# Shaping a minibinder for an acyl carrier protein

The target is an acyl carrier protein from Cytobacillus, possibly one domain of the full protein. Its binding site spans helices and loops and mixes acidic side chains with hydrophobic ones.

Target sequence: MEEKILEIIRGTLEDNESELNINSNLQELGLDSTNIVEILIECELIFDIDVLDNDLNLDDFNNVEDIINYIETLAT

The 93-residue minibinder starts as: SRKFLLMKLLEAFRLYQELKRDNPGVSDEIIAIMKSGLRFAIRQLRDYLKAIKAAEEGGPPPPEVEPMFRFAKFILEFLIEFLKAMIEKYKNQ

Computed backbone of the complex, before any changes:
């Protein structure tokens, strides 16, 4: 799951040369709130989850790990 | 554009959360209807994003992309206005 989510995030990046790992800062990668929403939408399709099933707060997403943890919570 | 629709979806998300969080007297039925509308809007945007990504791989964008954008835009704008109206209605409790 983590690998697939990282693949989705990498597909959203304009620059594929940046190091991408769970500790990466979303803003430093150039990802804003619209990019985060786009990533969540892609994860919804791939993992057959409903991103609205929890109290989604986009302001809580600061690094890649935050996205991964949110998706894993929905899938489990 | 893609960014325009994503900003509209973000606005709809924030309005949905505001309705749900700030108005505990809102019926579960109304919340379910808004959630279903938001899920439908997400699906329309997702179909559009998939279509424009495929077009980039295959050359010039196909003509069906423009109707998909307009439909997603209409759905999102309608949902935003409906959420705003619901929030306003329940604020007067």
């Amino acid at each position: 799951m983590e690998e697939k989510i990282l693949e989705i995030i990498r597909g959203t990046l304009e620059d594929n040369e940046s190091e991408l790992n769970i500790n990466s800062n979303l803003q430093e990668l150039g990802l804003d709130s619209t990019n985060i929403v786009e990533i969540l939408i892609e994860c919804e399709l791939i993992f057959d989850i409903d991103v609205l099933d929890n109290d989604l707060n986009l302001d809580d997403f600061n690094n890649v790990e935050d996205i991964i943890n949110y998706i894993e919570t929905l899938a489990t | 554009s893609r960014k325009f629709l994503l900003m509209k979806l973000l606005e709809a998300f924030r309005l949905y959360q505001e309705l749900k969080r700030d108005n505990p007297g809102v019926s579960d039925e109304i919340i379910a209807i808004m959630k279903s509308g938001l899920r439908f809007a997400i699906r329309q945007l997702r179909d559009y994003l998939k279509a424009i990504k495929a077009a980039e791989e295959g050359g010039p964008p196909p003509p069906e992309v423009e109707p998909m954008f307009r439909f997603a835009k209409f759905i999102l704008e309608f949902l935003i206005e409906f959420l705003k109206a619901m929030i306003e209605k329940y604020k007067n409790q």

All structures and effects here are computed, with predicted complexes judged at their interface, and none is measured. Swaps are always in the binder. Each mutant is built on and compared with the working design, the best so far.

## The two binding helices

What happens with arginine in place of Leu6, proline in place of Lys35, tyrosine in place of Arg39 and valine in place of Arg46?

Result: The mutant is a far poorer predicted binder. It cannot be placed reliably on the target. The three basic residues it gives up form salt bridges with target Glu44, Asp50 and Asp53, and proline can disrupt a helix, so several causes are plausible.

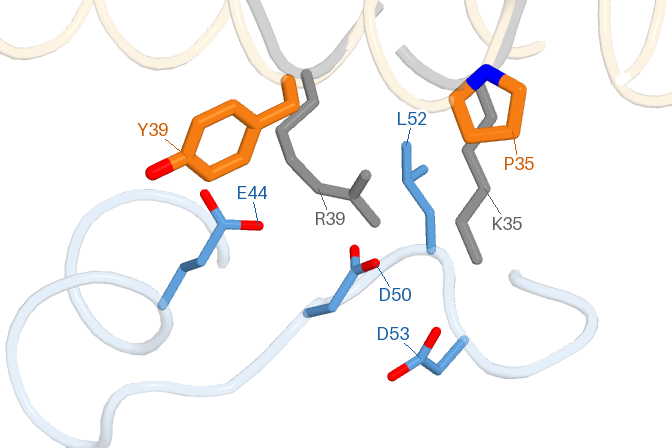
Tyrosine for Arg39 and proline for Lys35, overlaid on the earlier pose near target Asp50 and Asp53, with old side chains gray, new ones orange and target residues blue. Here and below, any dashes link polar atoms that lie close in one sampled model; the text counts only contacts that most of the models share.

How about phenylalanine in place of Leu6 and glutamine in place of Met7?

Result: Predicted binding is greatly improved. Leu6 lies against target Thr34 and Glu38, whereas the ring reaches Glu38 and Ile41, plausibly covering more hydrophobic surface. Gln7 settles against target Thr34, which methionine only grazes. Either swap may contribute, and both enter the working design.

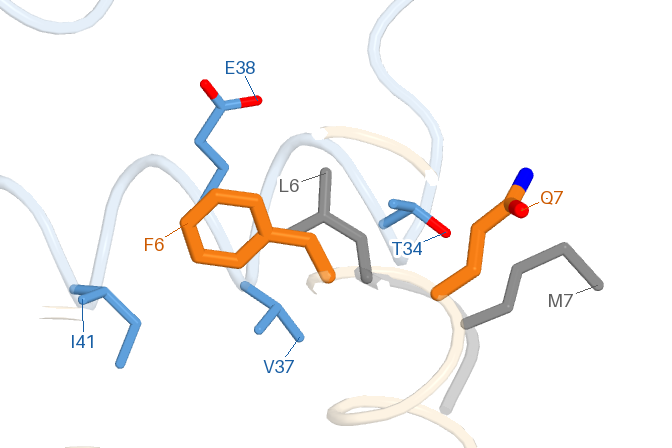
Phenylalanine for Leu6 and glutamine for Met7, with target Thr34, Glu38 and Ile41.

What does serine in place of Arg39 do, with phenylalanine in place of Arg46?

Result: The pair is predicted to be strongly deleterious. No dependable complex emerges. Arg39 pairs with target Asp50 and Asp53, and Arg46 with target Glu44 and Asp48, so removing both charges probably costs the second helix its hold.

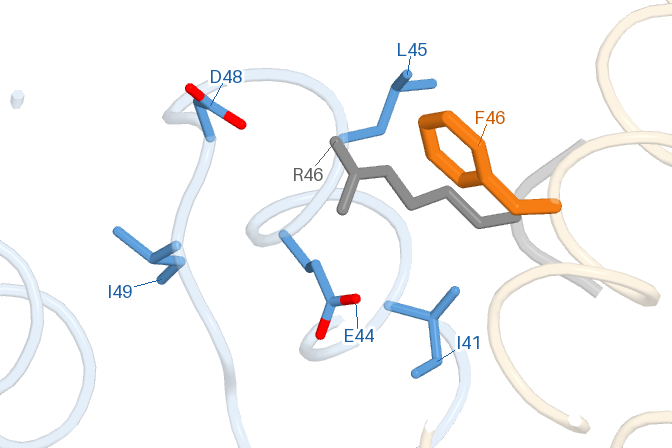
Phenylalanine for Arg46, with target Glu44, Leu45 and Asp48.

What follows from leucine in place of Arg14 and arginine in place of Lys50?

Result: Predicted binding is essentially unchanged, and the working design stays. Leu14 gives up a hydrogen bond to target Ser33 and a salt bridge to target Asp59, suggesting that these are dispensable here. Arg50 rests on target Leu45 as lysine does.

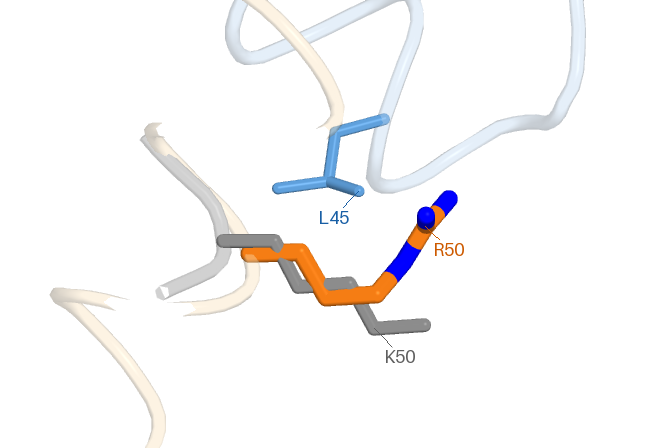
Arginine for Lys50, with target Leu45.

## Around the target's hydrophobic side chains

What if leucine in place of Ile42 accompanies arginine in place of Lys50?

Result: By the model, this mutant is much less likely to bind. Ile42 spans target Ile41 and Leu52, while leucine reaches only Ile41. Arg50 slips off target Leu45, and the first helix loses several contacts. Since the previous mutant tolerates Arg50, the altered branching at position 42 is the likelier cause.

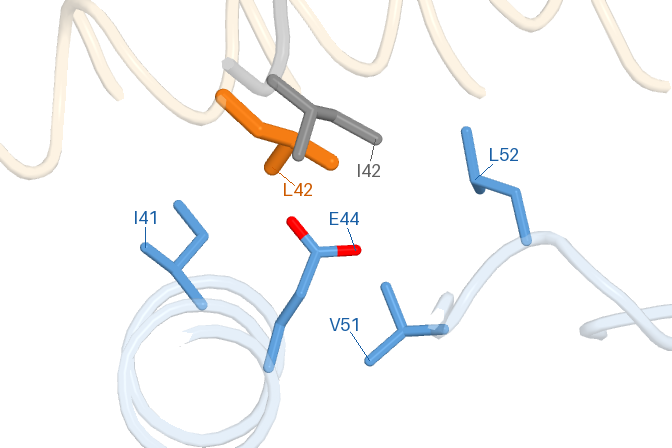
Leucine for Ile42, with target Ile41 and Leu52.

How does the binder fare with leucine in place of both Phe6 and Phe13?

Result: Predicted binding is reduced. Position 6 retreats from target Ile41 to Thr34, and position 13 keeps target Leu56 and Leu58 but loses Leu52. Smaller side chains may cover the site less well, though neither swap is tested alone.

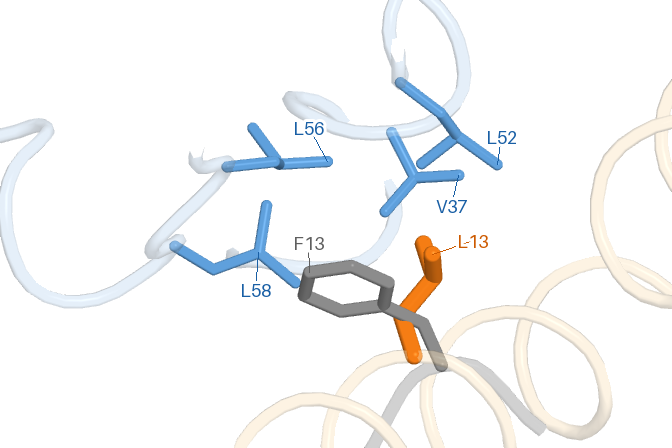
Leucine for Phe13, with target Leu52, Leu56 and Leu58.

What comes of phenylalanine in place of both Leu9 and Arg14, leucine in place of Gln17 and arginine in place of Lys53?

Result: The combination is expected to hurt. Phe9 keeps target Val37 but loses Ile41, and Phe14 trades polar contacts for packing on target Leu58. Leu17 cannot make glutamine's hydrogen bond to the backbone of target Leu56. Arg53 still pairs with target Glu42. The added hydrophobic bulk apparently fails to repay the losses.

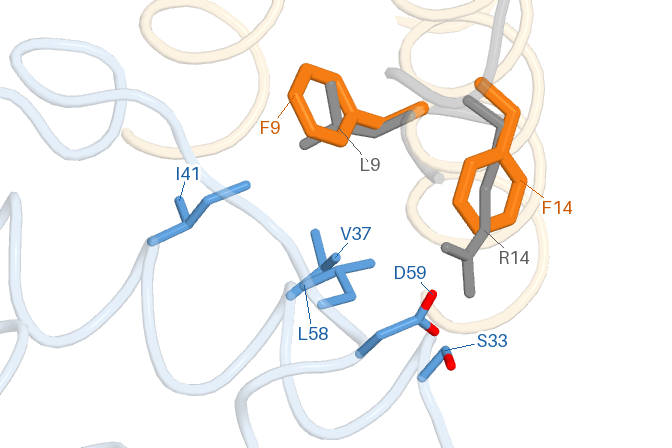
Phenylalanine for Leu9 and Arg14, with target Val37, Ile41, Leu58 and Asp59.

## Around the target's acidic side chains

What about arginine in place of Lys3 and lysine in place of Arg46?

Result: This is a better predicted binder, and both swaps join the working design. Arg3 retains lysine's contacts with target Asp32 and Thr34. Lys46 keeps target Glu44 and Leu45 but drops the salt bridge to Asp48. Both charges survive, yet the contacts do not explain the gain.

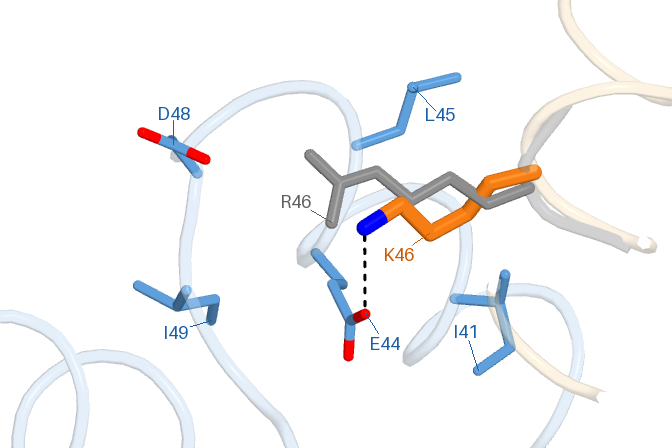
Lysine for Arg46, with target Glu44, Leu45 and Asp48.

What is the effect of histidine in place of Arg2, threonine in place of Phe6, arginine in place of Lys20 and asparagine in place of Lys46?

Result: Predicted binding is sharply reduced. The model finds no convincing placement. The mutant sheds the ring that covers target Ile41 and the charges facing target Glu38 and Glu44, and any of these could matter. Position 20, the partner of target Asp55, stays positive.

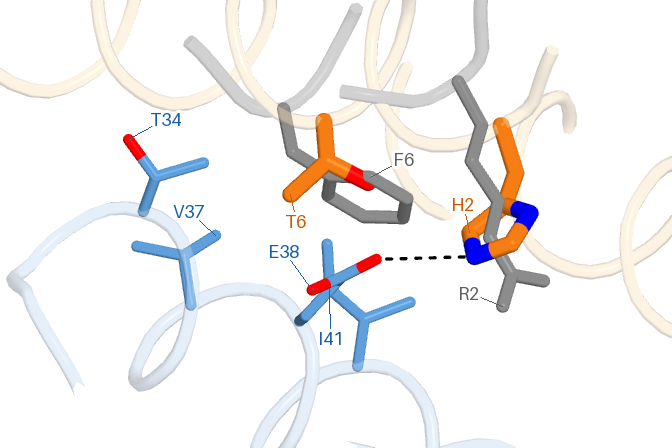
Threonine for Phe6 and histidine for Arg2, with target Glu38 and Ile41.

What happens with methionine in place of Lys35, isoleucine in place of Lys46, tyrosine in place of Lys50 and arginine in place of Lys53?

Result: These swaps are expected to hurt badly. Met35 still touches target Leu52 but loses the hydrogen bond to its backbone, and Ile46 cannot form a salt bridge with target Glu44. Tyr50 and Arg53 keep their partners, target Leu45 and Glu42. Removing three positive charges probably suits this acidic surface poorly.

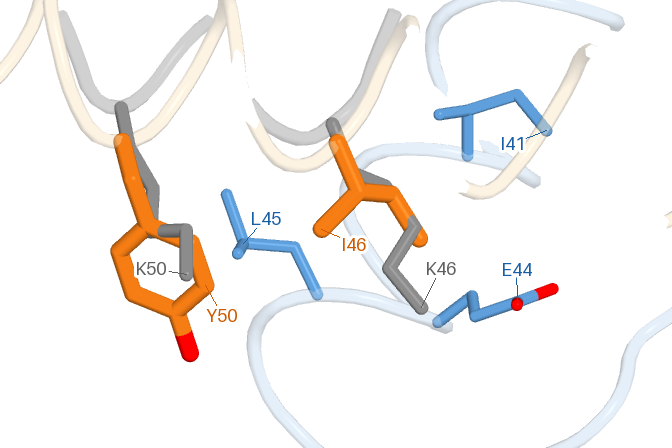
Isoleucine for Lys46 and tyrosine for Lys50, with target Ile41, Glu44 and Leu45.

How about glycine in place of Phe6 and tyrosine in place of Leu10?

Result: The mutant is far less likely to bind, by the model. Glycine leaves only faint contact where the ring covers target Glu38 and Ile41, and may loosen the helix. Tyr10 keeps target Ser33 and Val37, exchanging Thr34 for Leu58. The salt bridge from binder Arg2 to target Glu38 also disappears.

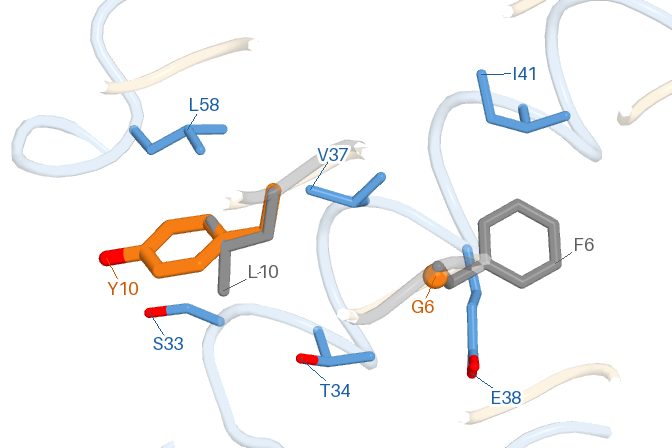
Glycine for Phe6 and tyrosine for Leu10, with target Ser33, Val37, Glu38 and Ile41.

What does arginine in place of Gln7 do, with glutamate in place of Arg39?

Result: The pair is predicted to be deleterious. Arg7 only brushes target Thr34. Glu39 replaces salt bridges to target Asp50 and Asp53 with a negative charge beside Asp50, where repulsion is likely.

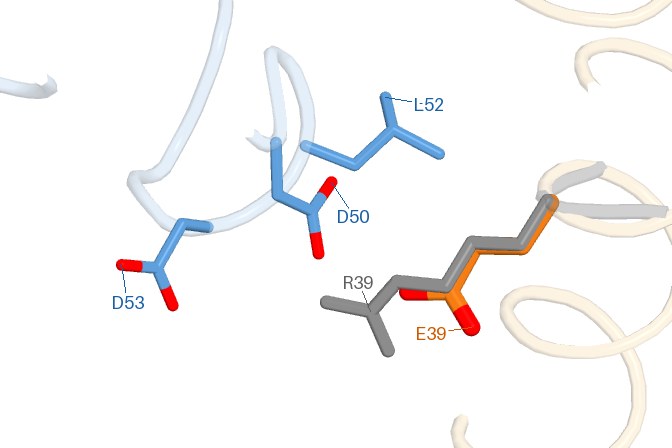
Glutamate for Arg39, with target Asp50, Leu52 and Asp53.

And glutamine in place of Arg39, with asparagine in place of Lys53?

Result: This mutant is a poorer predicted binder. Gln39 hydrogen-bonds to target Asp50, but arginine's salt bridges are gone, and Asn53 hardly reaches lysine's partner, target Glu42. Neutral amides seem to be weak substitutes for these charges.

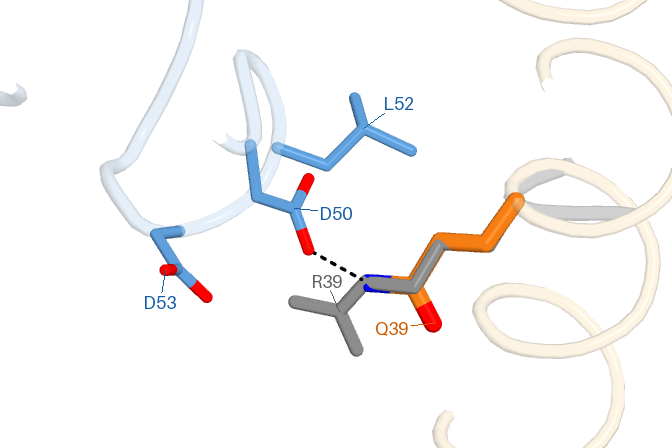
Glutamine for Arg39, with target Asp50, Leu52 and Asp53.

## The middle of the interface

What follows from leucine in place of Phe6, arginine in place of both Ile42 and Lys46, and glutamate in place of Ile52?

Result: Predicted binding is greatly reduced. Arg42 gains salt bridges to target Glu44 and Asp50 but abandons Ile41 and Leu52. Leu6 also leaves target Ile41, although Arg46 touches it and still pairs with Glu44. Binder position 52 makes no lasting contact either way. New charge pairs apparently cannot offset the lost packing.

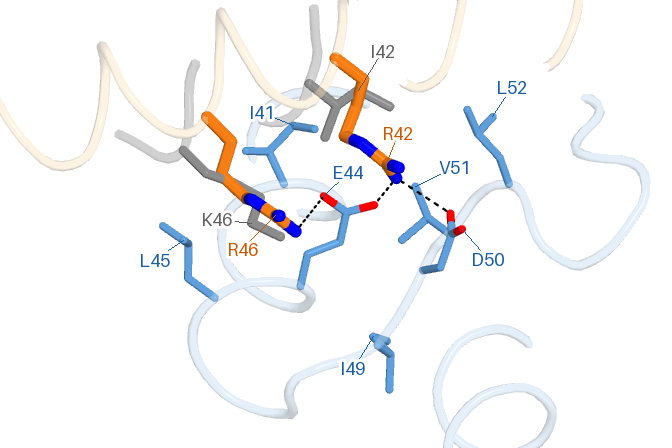
Arginine for Ile42 and Lys46, with target Ile41, Glu44, Asp50 and Leu52.

What about leucine in place of Phe6 and tyrosine in place of Ile42?

Result: The model expects this to hurt considerably. Tyr42 keeps target Ile41 and Leu52 and adds a hydrogen bond to Glu44. However, Leu6 loses target Ile41, and binder Leu9 loses both Val37 and Ile41. The bulky tyrosine may push the first helix away, though Leu6 could share the blame.

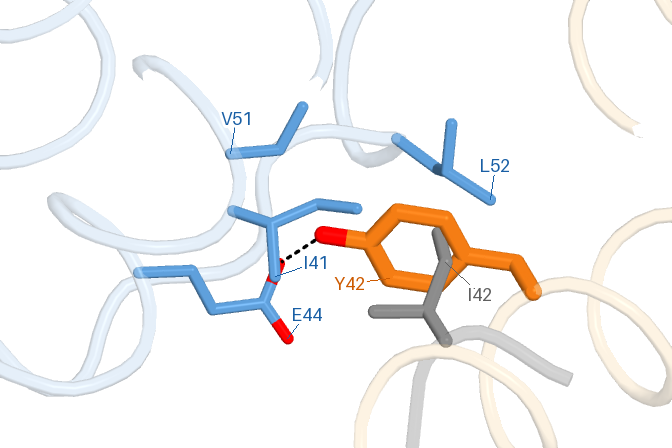
Tyrosine for Ile42, with target Ile41, Glu44 and Leu52.

What comes of methionine in place of Gln7, alanine in place of Leu10, isoleucine in place of Phe13 and asparagine in place of Gln17?

Result: The set is predicted to be beneficial, and all four swaps are kept. Met7 and Ala10 touch the target only lightly. Ile13 holds target Leu56 and Leu58 without Leu52, and Asn17 preserves the hydrogen bond to the Leu56 backbone. Meanwhile, binder Phe6 gains target Val37, and binder Arg14 gains target Leu58 and Asp59. Smaller side chains may let the helix sit closer, but no single swap can be credited.

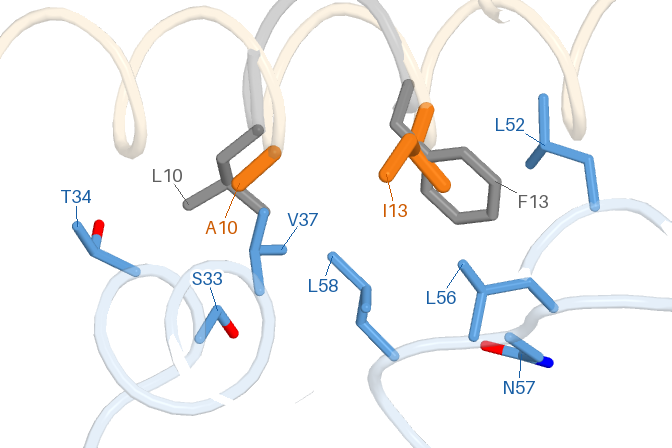
Isoleucine for Phe13 and alanine for Leu10, with target Ser33, Val37, Leu56 and Leu58.

## What the target wants

That last mutant is the best overall, a far better predicted binder than the start, with a confidently modelled interface.

Final sequence: SRRFLFMKLAEAIRLYNELKRDNPGVSDEIIAIMKSGLRFAIRQLKDYLKAIKAAEEGGPPPPEVEPMFRFAKFILEFLIEFLKAMIEKYKNQ

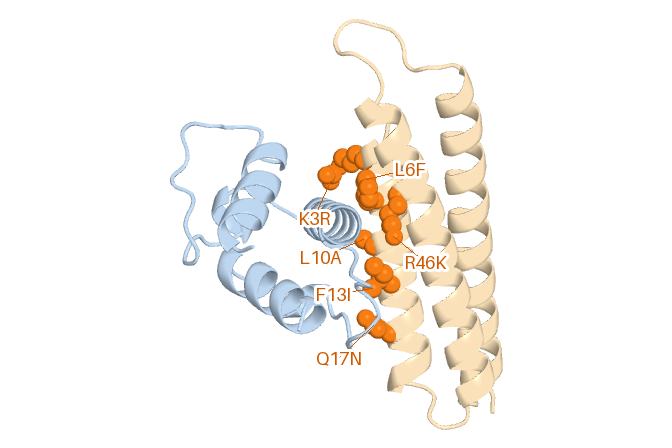
The final complex, with the target pale blue, the binder pale orange and side chains that differ from the start as orange spheres.

The predictions favor a well-fitted hydrophobic center, although most of the evidence comes from combined swaps. Binder Phe6 and Leu9 cover target Val37 and Ile41, Ile42 spans target Ile41 and Leu52, and Ile13 meets target Leu56 and Leu58. A small residue at position 10 fits alongside Ile13, and an amide at 17 can bond to the target's backbone.

Around that center, the predictions favor positive charge: binder Arg39 for target Asp50 and Asp53, Lys46 for Glu44, Lys53 for Glu42, and Arg2 and Arg3 for Glu38 and Asp32. Binder Arg14 appears more negotiable.

They argue against shrinking Phe6, reshaping Ile42, reversing the charge at position 39 or stripping basic residues from the second helix.